Refining a minibinder against a tail assembly chaperone

The surface that the binder covered on its target, a tail assembly chaperone, had a hydrophobic centre and a charged border. Leucine and aromatic side chains formed the centre, with arginines and a short strand to one side and a helix rich in acidic residues to the other. The binder, 63 residues long, laid two helices across this surface. Every structure and every effect on binding described here came from computation, not experiment.

Target sequence: MTNTVKSVASLKSLLVPSKEVEADFPGFPGFKVKLSFLARETLVNIRKKATKVSFKSRQGMVEELNDDAFLEMYVQHAIKGWSGLKIAYLELLAPIDISGQDLEAELEYSAENALFLMKNSKEFDSWVSEQVGDLGNFQTSSAKK

Starting binder sequence: SAEDLRRAASVLRNYSRMAEEVLRDAAEAADDGDDGADRALEFLRFARFLLLMRNYFVARILR

Predicted complex (target, then binder):
């Protein structure tokens, strides 16, 4: 039996680092979020749909960010799934009345639920926004940064 | 909060770096003369978009 495969750390295997990662949401045990890096090519596509042209009498045509469209498309890209989001956590994340709910249950991921949290939870929004803009969070060799 | 400031600084750094890279692409396209002018202009518009995004994220973190 020989372990002569010296190319285990070949650059190809190291390049397989997903542009998606699963990260622990701080302060909420078991809550893991599947994130996707906002790569340059992604941002080109988002720009096409998330800017609007306006006319200013002194400036002419001005391209401005369409906040609602941007948030929707950005969230759809940035958040690909989650697990461990207990119903009990929602009261701490957003102004949600969970009385009468099964606190042992988990909220399933959906695009609609992700957008709701991004709109209604400053902490969730802020954390996601930071994570997806930093390529270092999506590289295996820099996981300890 | 201190965490909000740290997150905002991270966003500022990351998107400013990307915008600088795109501006370098714009300069390279401009060096191609007439053939590169339209590409250079698009790169400049994209860099401006990145700075708009940067400001959007920072505003949300610091609200």

In the starting design, the binder's first helix ran mainly along the target's polar stretch from Lys122 to Asp134, while its second helix covered target Leu43, Leu65, Phe70 and Tyr74. Each variant carried a single mutation and was compared with the baseline, meaning the best design up to that point.

The first variant changed Leu50 to Phe in the binder's second helix. By the model's reckoning, it was a far weaker binder than the baseline. Leu50 had rested against target Leu43, and with phenylalanine there the binder could no longer be placed reliably on the target. The larger, rigid ring may not have fitted the space that leucine occupied. Leu50 was kept.

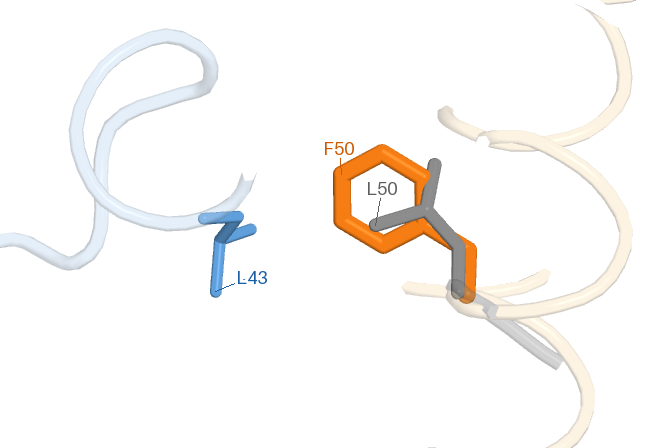
Leu50 to Phe beside target Leu43, with the variant laid onto the earlier design's pose, the old side chain in gray, the new one in orange and the target in blue. Dashes in these pictures mark polar contacts in a single prediction; the discussion ignores those that don't recur across predictions.

At the binder's C-terminus, Arg63 was mutated to Gln, and predicted affinity was lost as a result. The arginine had lain against target Lys122 and formed a salt bridge with target Asp125, whereas glutamine only grazed Lys122. A new hydrogen bond from binder Arg7 to target Ser126 apparently did not make up for the looser terminus, and the baseline stood.

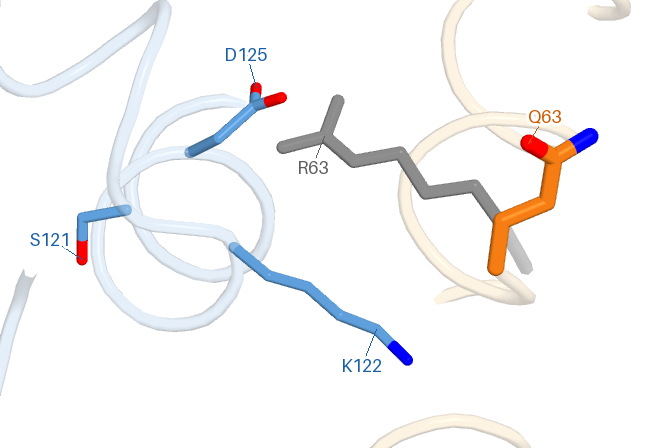
Arg63 to Gln, with target Ser121, Lys122 and Asp125.

In the first helix, the consequence of mutating Arg7 to Asn was greatly weakened binding in the prediction. Arg7 had formed salt bridges with target Glu123 and Glu130 while lying along Ser126 and Trp127. The variant had no dependable bound structure. Asparagine is short and neutral, so it probably lacked both the reach and the charge for this acidic patch. Arg7 stayed.

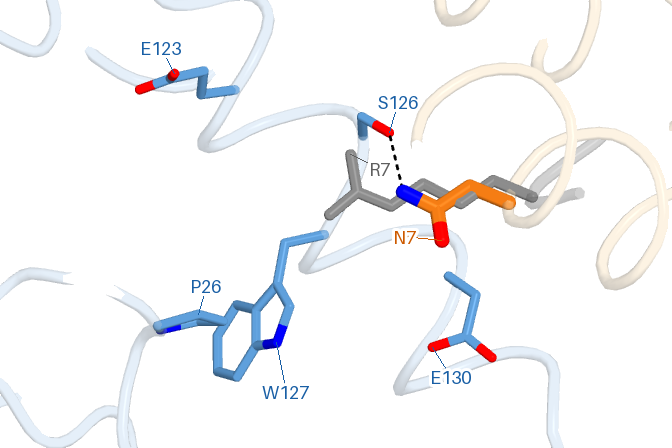
Arg7 to Asn, with target Pro26, Glu123, Ser126, Trp127 and Glu130.

The binder with Arg63 changed to Glu was predicted to be a hit comparable to the baseline. Glutamate gave up the salt bridge to target Asp125 but made a backbone hydrogen bond to Lys122. Elsewhere, binder Ser10 and Asn14 gained hydrogen bonds to target Asp134 and binder Leu52 met target Leu65, while some packing on target Leu43 disappeared. These changes may have balanced out, so a positive charge at the terminus did not appear essential. The mutation was not adopted.

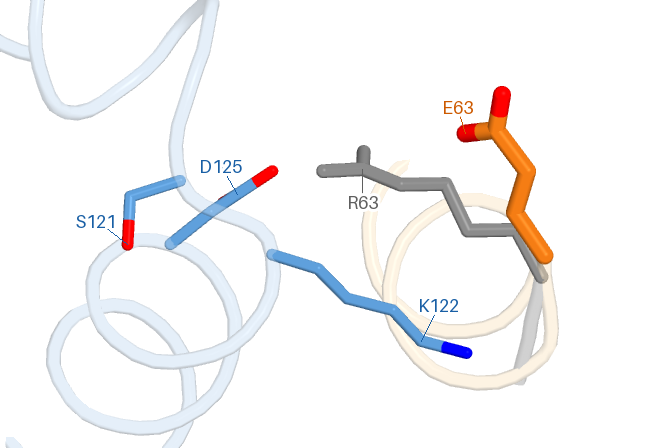
Arg63 to Glu, with target Ser121, Lys122 and Asp125.

The model judged the Phe49 to Gln variant a much weaker binder than the baseline. From the second helix, the ring had nestled among target Leu43, Arg47, Thr51 and Leu65. Glutamine instead touched Val44 and hydrogen-bonded to Arg47. The whole binder shifted, and its Asp25 lost a salt bridge with target Arg40. This suggested that the ring was an anchor for which a hydrogen bond was a poor substitute, and Phe49 remained.

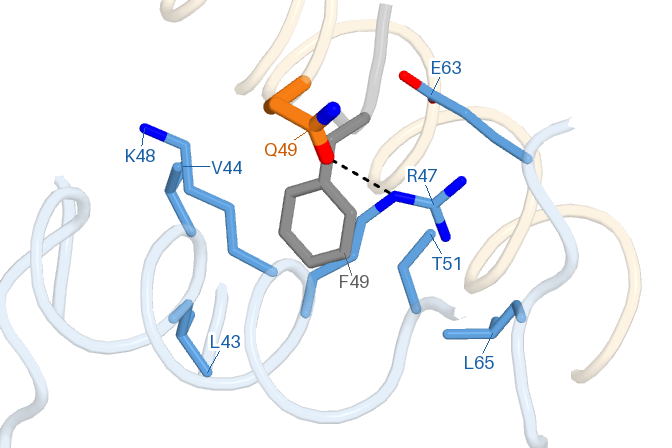
Phe49 to Gln, with target residues including Leu43, Val44, Arg47, Thr51 and Leu65.

When Val11 in the first helix was mutated to Phe, much of the computed affinity was lost. Valine had only brushed target Ser129 and Glu130, yet its replacement left the model unsure where the binder sat. Light contact need not mean spare room, and a bulky ring may have held the helix away from the target. The variant was set aside.

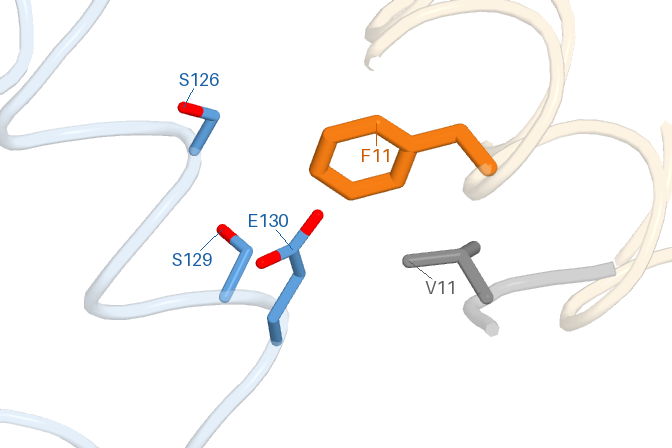
Val11 to Phe, with target Ser126, Ser129 and Glu130.

Changing Leu52 to Asp in the second helix strengthened predicted binding. Leucine had made only glancing contact with Glu63 and Leu65 on the target's strand, while aspartate settled against Leu65. Farther away, binder Ser10 and Asn14 gained hydrogen bonds to target Asp134, although binder Arg48 lost its bond to the backbone of target Glu63. A carboxylate is not a natural partner for leucine, so the local contact did not readily explain the gain. The Asp52 variant became the baseline.

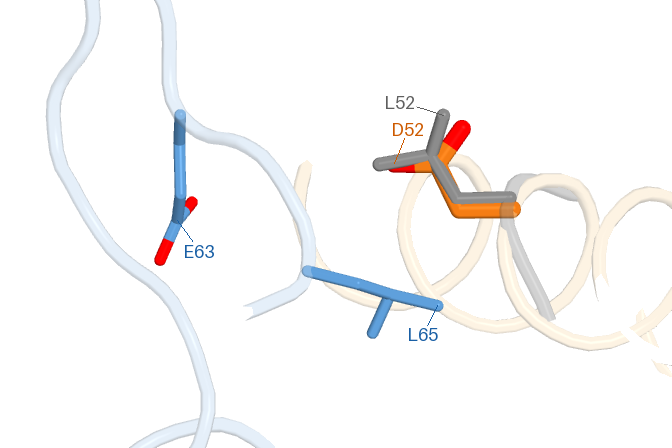
Leu52 to Asp, with target Glu63 and Leu65.

With Phe46 changed to Leu, also in the second helix, the binder was a stronger predicted hit than the new baseline. Both side chains lay against target Arg40, Leu43 and Val44. The differences arose elsewhere: binder Met53 reached target Tyr74, binder Arg45 met target Arg47, and binder Ser10 hydrogen-bonded to target Glu130. The smaller side chain may have let the helix seat more closely while still covering the same patch. Leu46 was carried forward with Asp52.

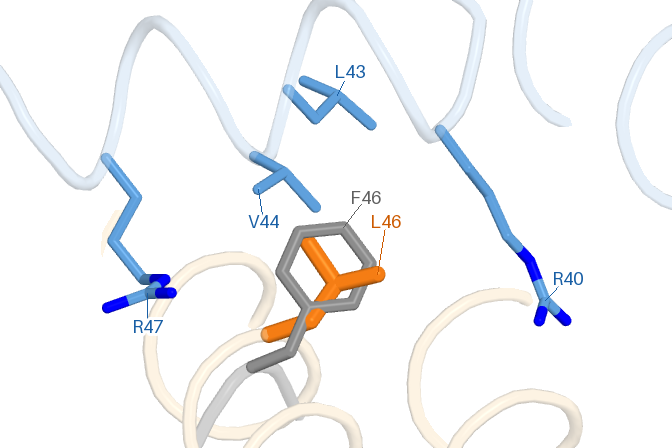
Phe46 to Leu, with target Arg40, Leu43, Val44 and Arg47.

By the model's estimate, the Phe57 to Tyr variant bound far more weakly than the baseline. Near the end of the second helix, either ring contacted target Phe70, Tyr74 and Ser129, and binder Glu21 even gained a hydrogen bond to target Thr140. The contacts therefore did not account for the drop. One possibility was the cost of burying a hydroxyl group without a partner. Phe57 was retained.

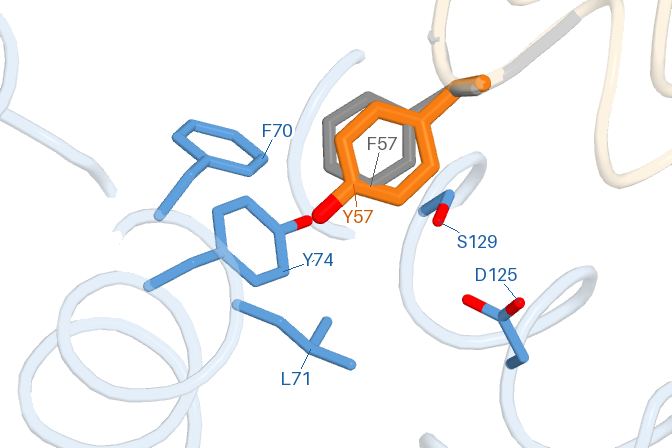
Phe57 to Tyr, with target Phe70, Leu71, Tyr74, Asp125 and Ser129.

As a result of mutating Ser10 to Tyr in the first helix, modelled affinity fell. Serine had hydrogen-bonded to target Glu130. Tyrosine lay across Glu130 and Asp134 and bonded to the latter, while binder Asn14 lost its own hydrogen bond to that aspartate. The larger residue seemed to win its new interaction at the expense of existing ones, and Ser10 stayed.

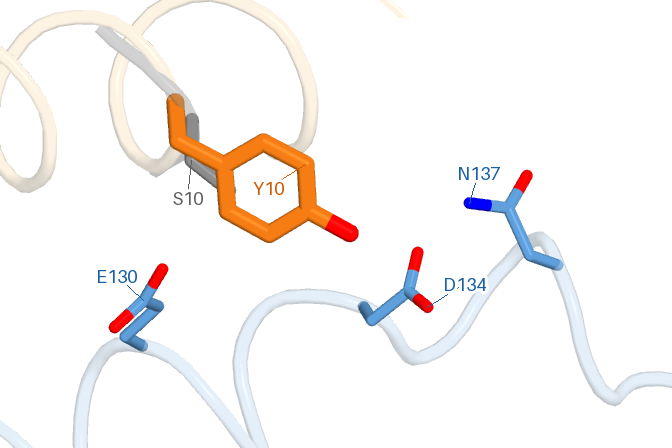
Ser10 to Tyr, with target Glu130, Asp134 and Asn137.

The predicted consequence of changing Tyr56 to Ser was severely weakened binding. From the second helix, the tyrosine had spanned target Leu65, Asp67 and Phe70, and without it no convincing complex emerged. Serine keeps a hydroxyl but offers almost no hydrophobic surface, which pointed to the ring as the useful part. The baseline was unchanged.

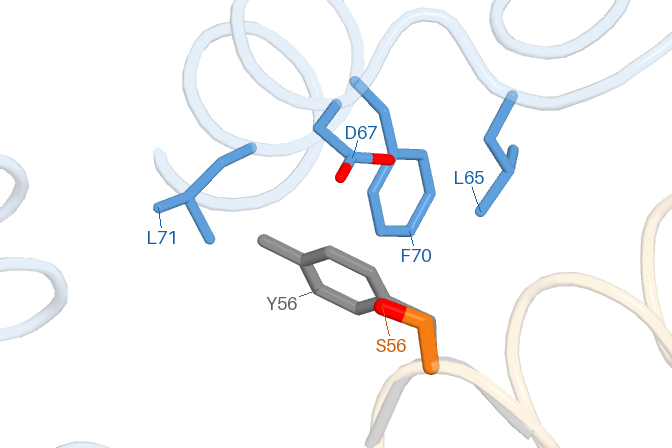
Tyr56 to Ser, with the variant laid onto the earlier design's pose beside target Leu65, Asp67, Phe70 and Leu71.

The binder with Asp4 mutated to Ser was computed to be a far weaker hit than the baseline. Near the start of the first helix, Asp4 had formed a salt bridge with target Lys122, and the variant's position on the target was uncertain. The charge pair may have pinned this end of the binder, although aspartate can also stabilize the first turn of a helix. Asp4 was kept.

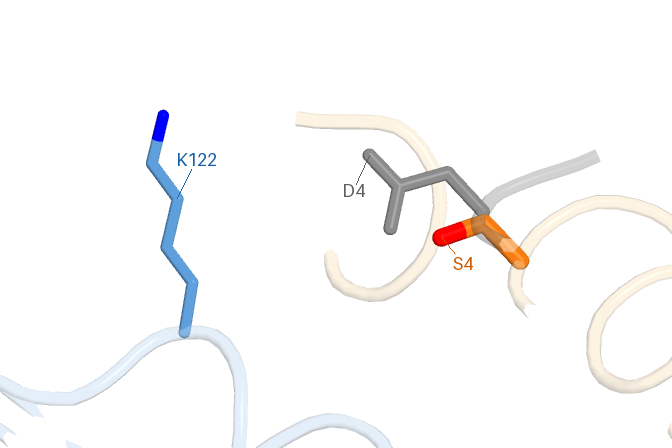
Asp4 to Ser, with target Lys122.

In the model's assessment, the Asp52 to Lys variant was about as good a binder as the baseline. Lysine gave up the contact with target Leu65 and only skimmed Glu63, forming no salt bridge with the acidic strand. Since reversing the charge made little difference, the earlier gain from aspartate was unlikely to have required a negative charge. Asp52 remained in the baseline.

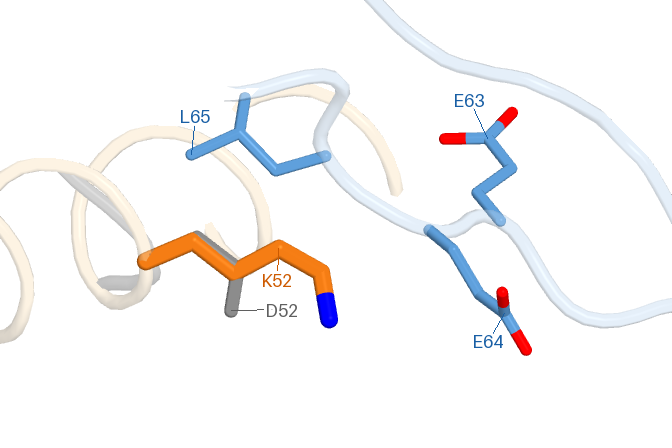
Asp52 to Lys, with target Glu63, Glu64 and Leu65.

After Glu21 in the first helix was mutated to Gln, predicted affinity was essentially neither gained nor lost. Glutamate had leaned on target Thr140, while glutamine just reached target Arg40. This position at the edge of the interface seemed to contribute little through its charge, and the mutation was not carried forward.

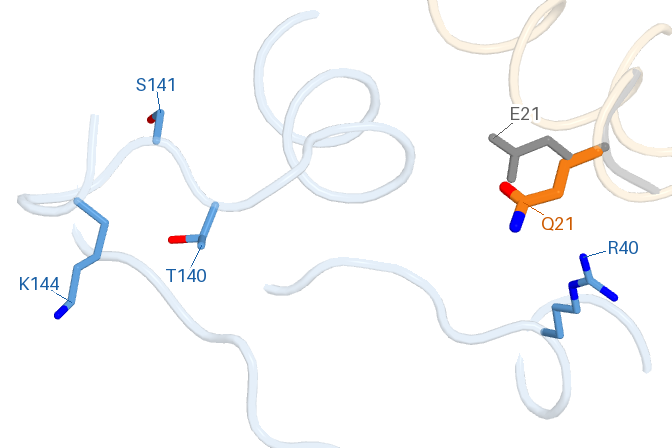
Glu21 to Gln, with target Arg40, Thr140, Ser141 and Lys144.

Mutating binder Phe57 to Val sharply weakened modelled binding. Valine lost the ring's contacts with target Phe70 and Tyr74 and scarcely met Ser129. Binder Leu50 regained contact with target Leu43, but binder Ser10 lost its hydrogen bond to target Glu130. Together with the tyrosine result, this suggested a site that needed a side chain both large and wholly nonpolar. Phe57 again stayed.

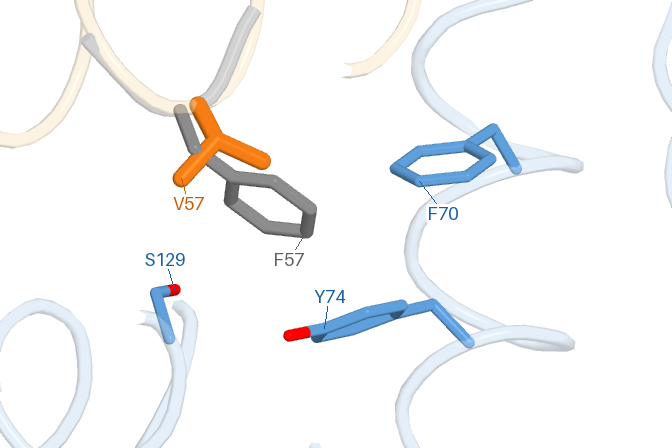
Phe57 to Val, with target Phe70, Tyr74 and Ser129.

With Asp52 changed to Met, the binder was expected to be a stronger hit than the baseline. Methionine kept the contact with target Leu65 and extended it to Glu64, and binder Arg17 came to rest on target Asn137. A long, flexible, uncharged side chain may have followed the strand better than branched leucine or charged aspartate and lysine. Met52 joined Leu46 in the baseline.

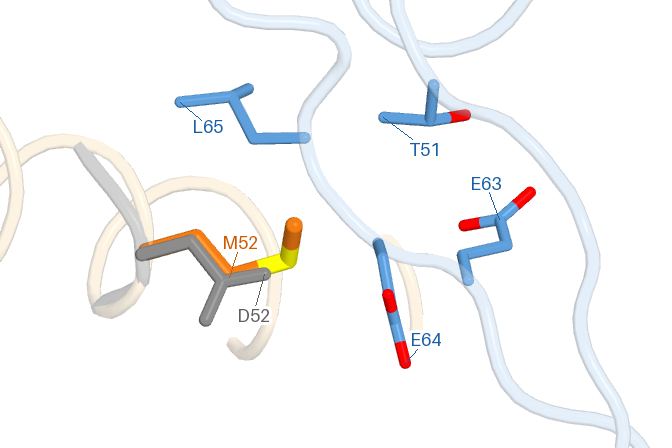
Asp52 to Met, with target Thr51, Glu63, Glu64 and Leu65.

The model rated the Met53 to Phe variant a much weaker binder than that baseline. From the second helix, methionine had fitted among target Leu43, Phe70 and Tyr74. Phenylalanine kept those partners and added Leu38, but binder Asn14 and Arg17 lost their hold on target Asn137. The rigid ring may have tilted the binder, improving local packing at the cost of the first helix. Met53 was retained.

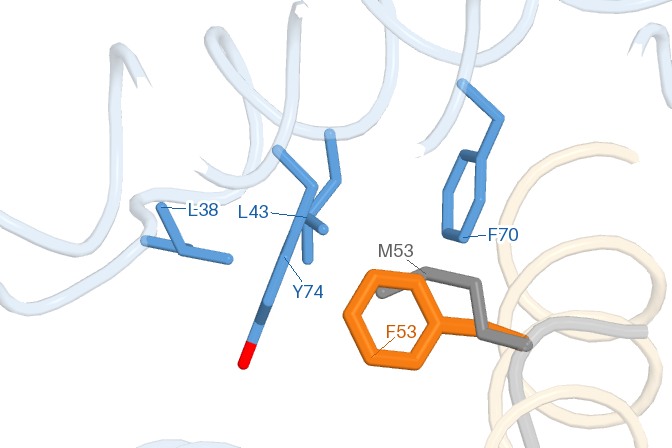
Met53 to Phe, with target Leu38, Leu43, Phe70 and Tyr74.

The best design overall differed from the start by Phe46 to Leu and Leu52 to Met, the latter reached by way of aspartate. It was predicted to bind far better than the starting design, and its interface was modelled with confidence.

Final binder sequence: SAEDLRRAASVLRNYSRMAEEVLRDAAEAADDGDDGADRALEFLRLARFLLMMRNYFVARILR

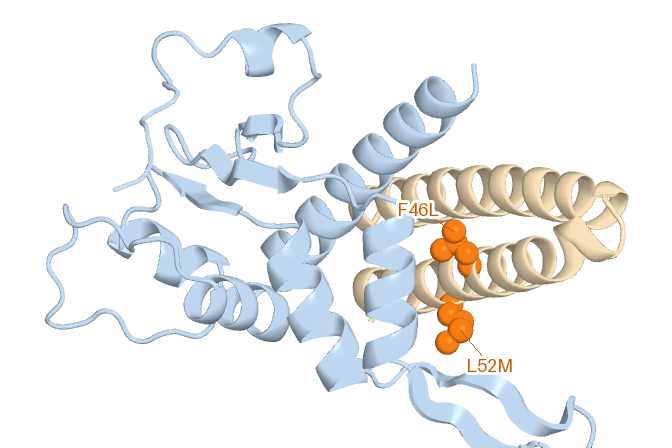
The whole final complex, with the target in pale blue, the binder in pale orange and the changed side chains, Leu46 and Met52, as orange spheres.

Over the target's hydrophobic centre, the predictions favored closely fitted side chains on the binder's second helix. Phe49, Tyr56 and Phe57 appeared to be the aromatic anchors, all meeting target Phe70 in the final model. Around them, leucine at positions 46 and 50 and methionine at 53 each did better than phenylalanine. Position 52 tolerated either charge but did best with methionine lying along the target's strand.

Along the target's polar helix, the predictions favored complementary charges and compact side chains: binder Asp4 opposite target Lys122, binder Arg7 between target Glu123 and Glu130, and binder Ser10 and Val11 close against Glu130. Binder position 21 accepted glutamine, and position 63 accepted glutamate but did less well with glutamine. The changes to avoid were shrinking the aromatic anchors, adding a hydroxyl at position 57, putting short neutral residues at 4 or 7, and introducing rings at 10, 11, 50 or 53.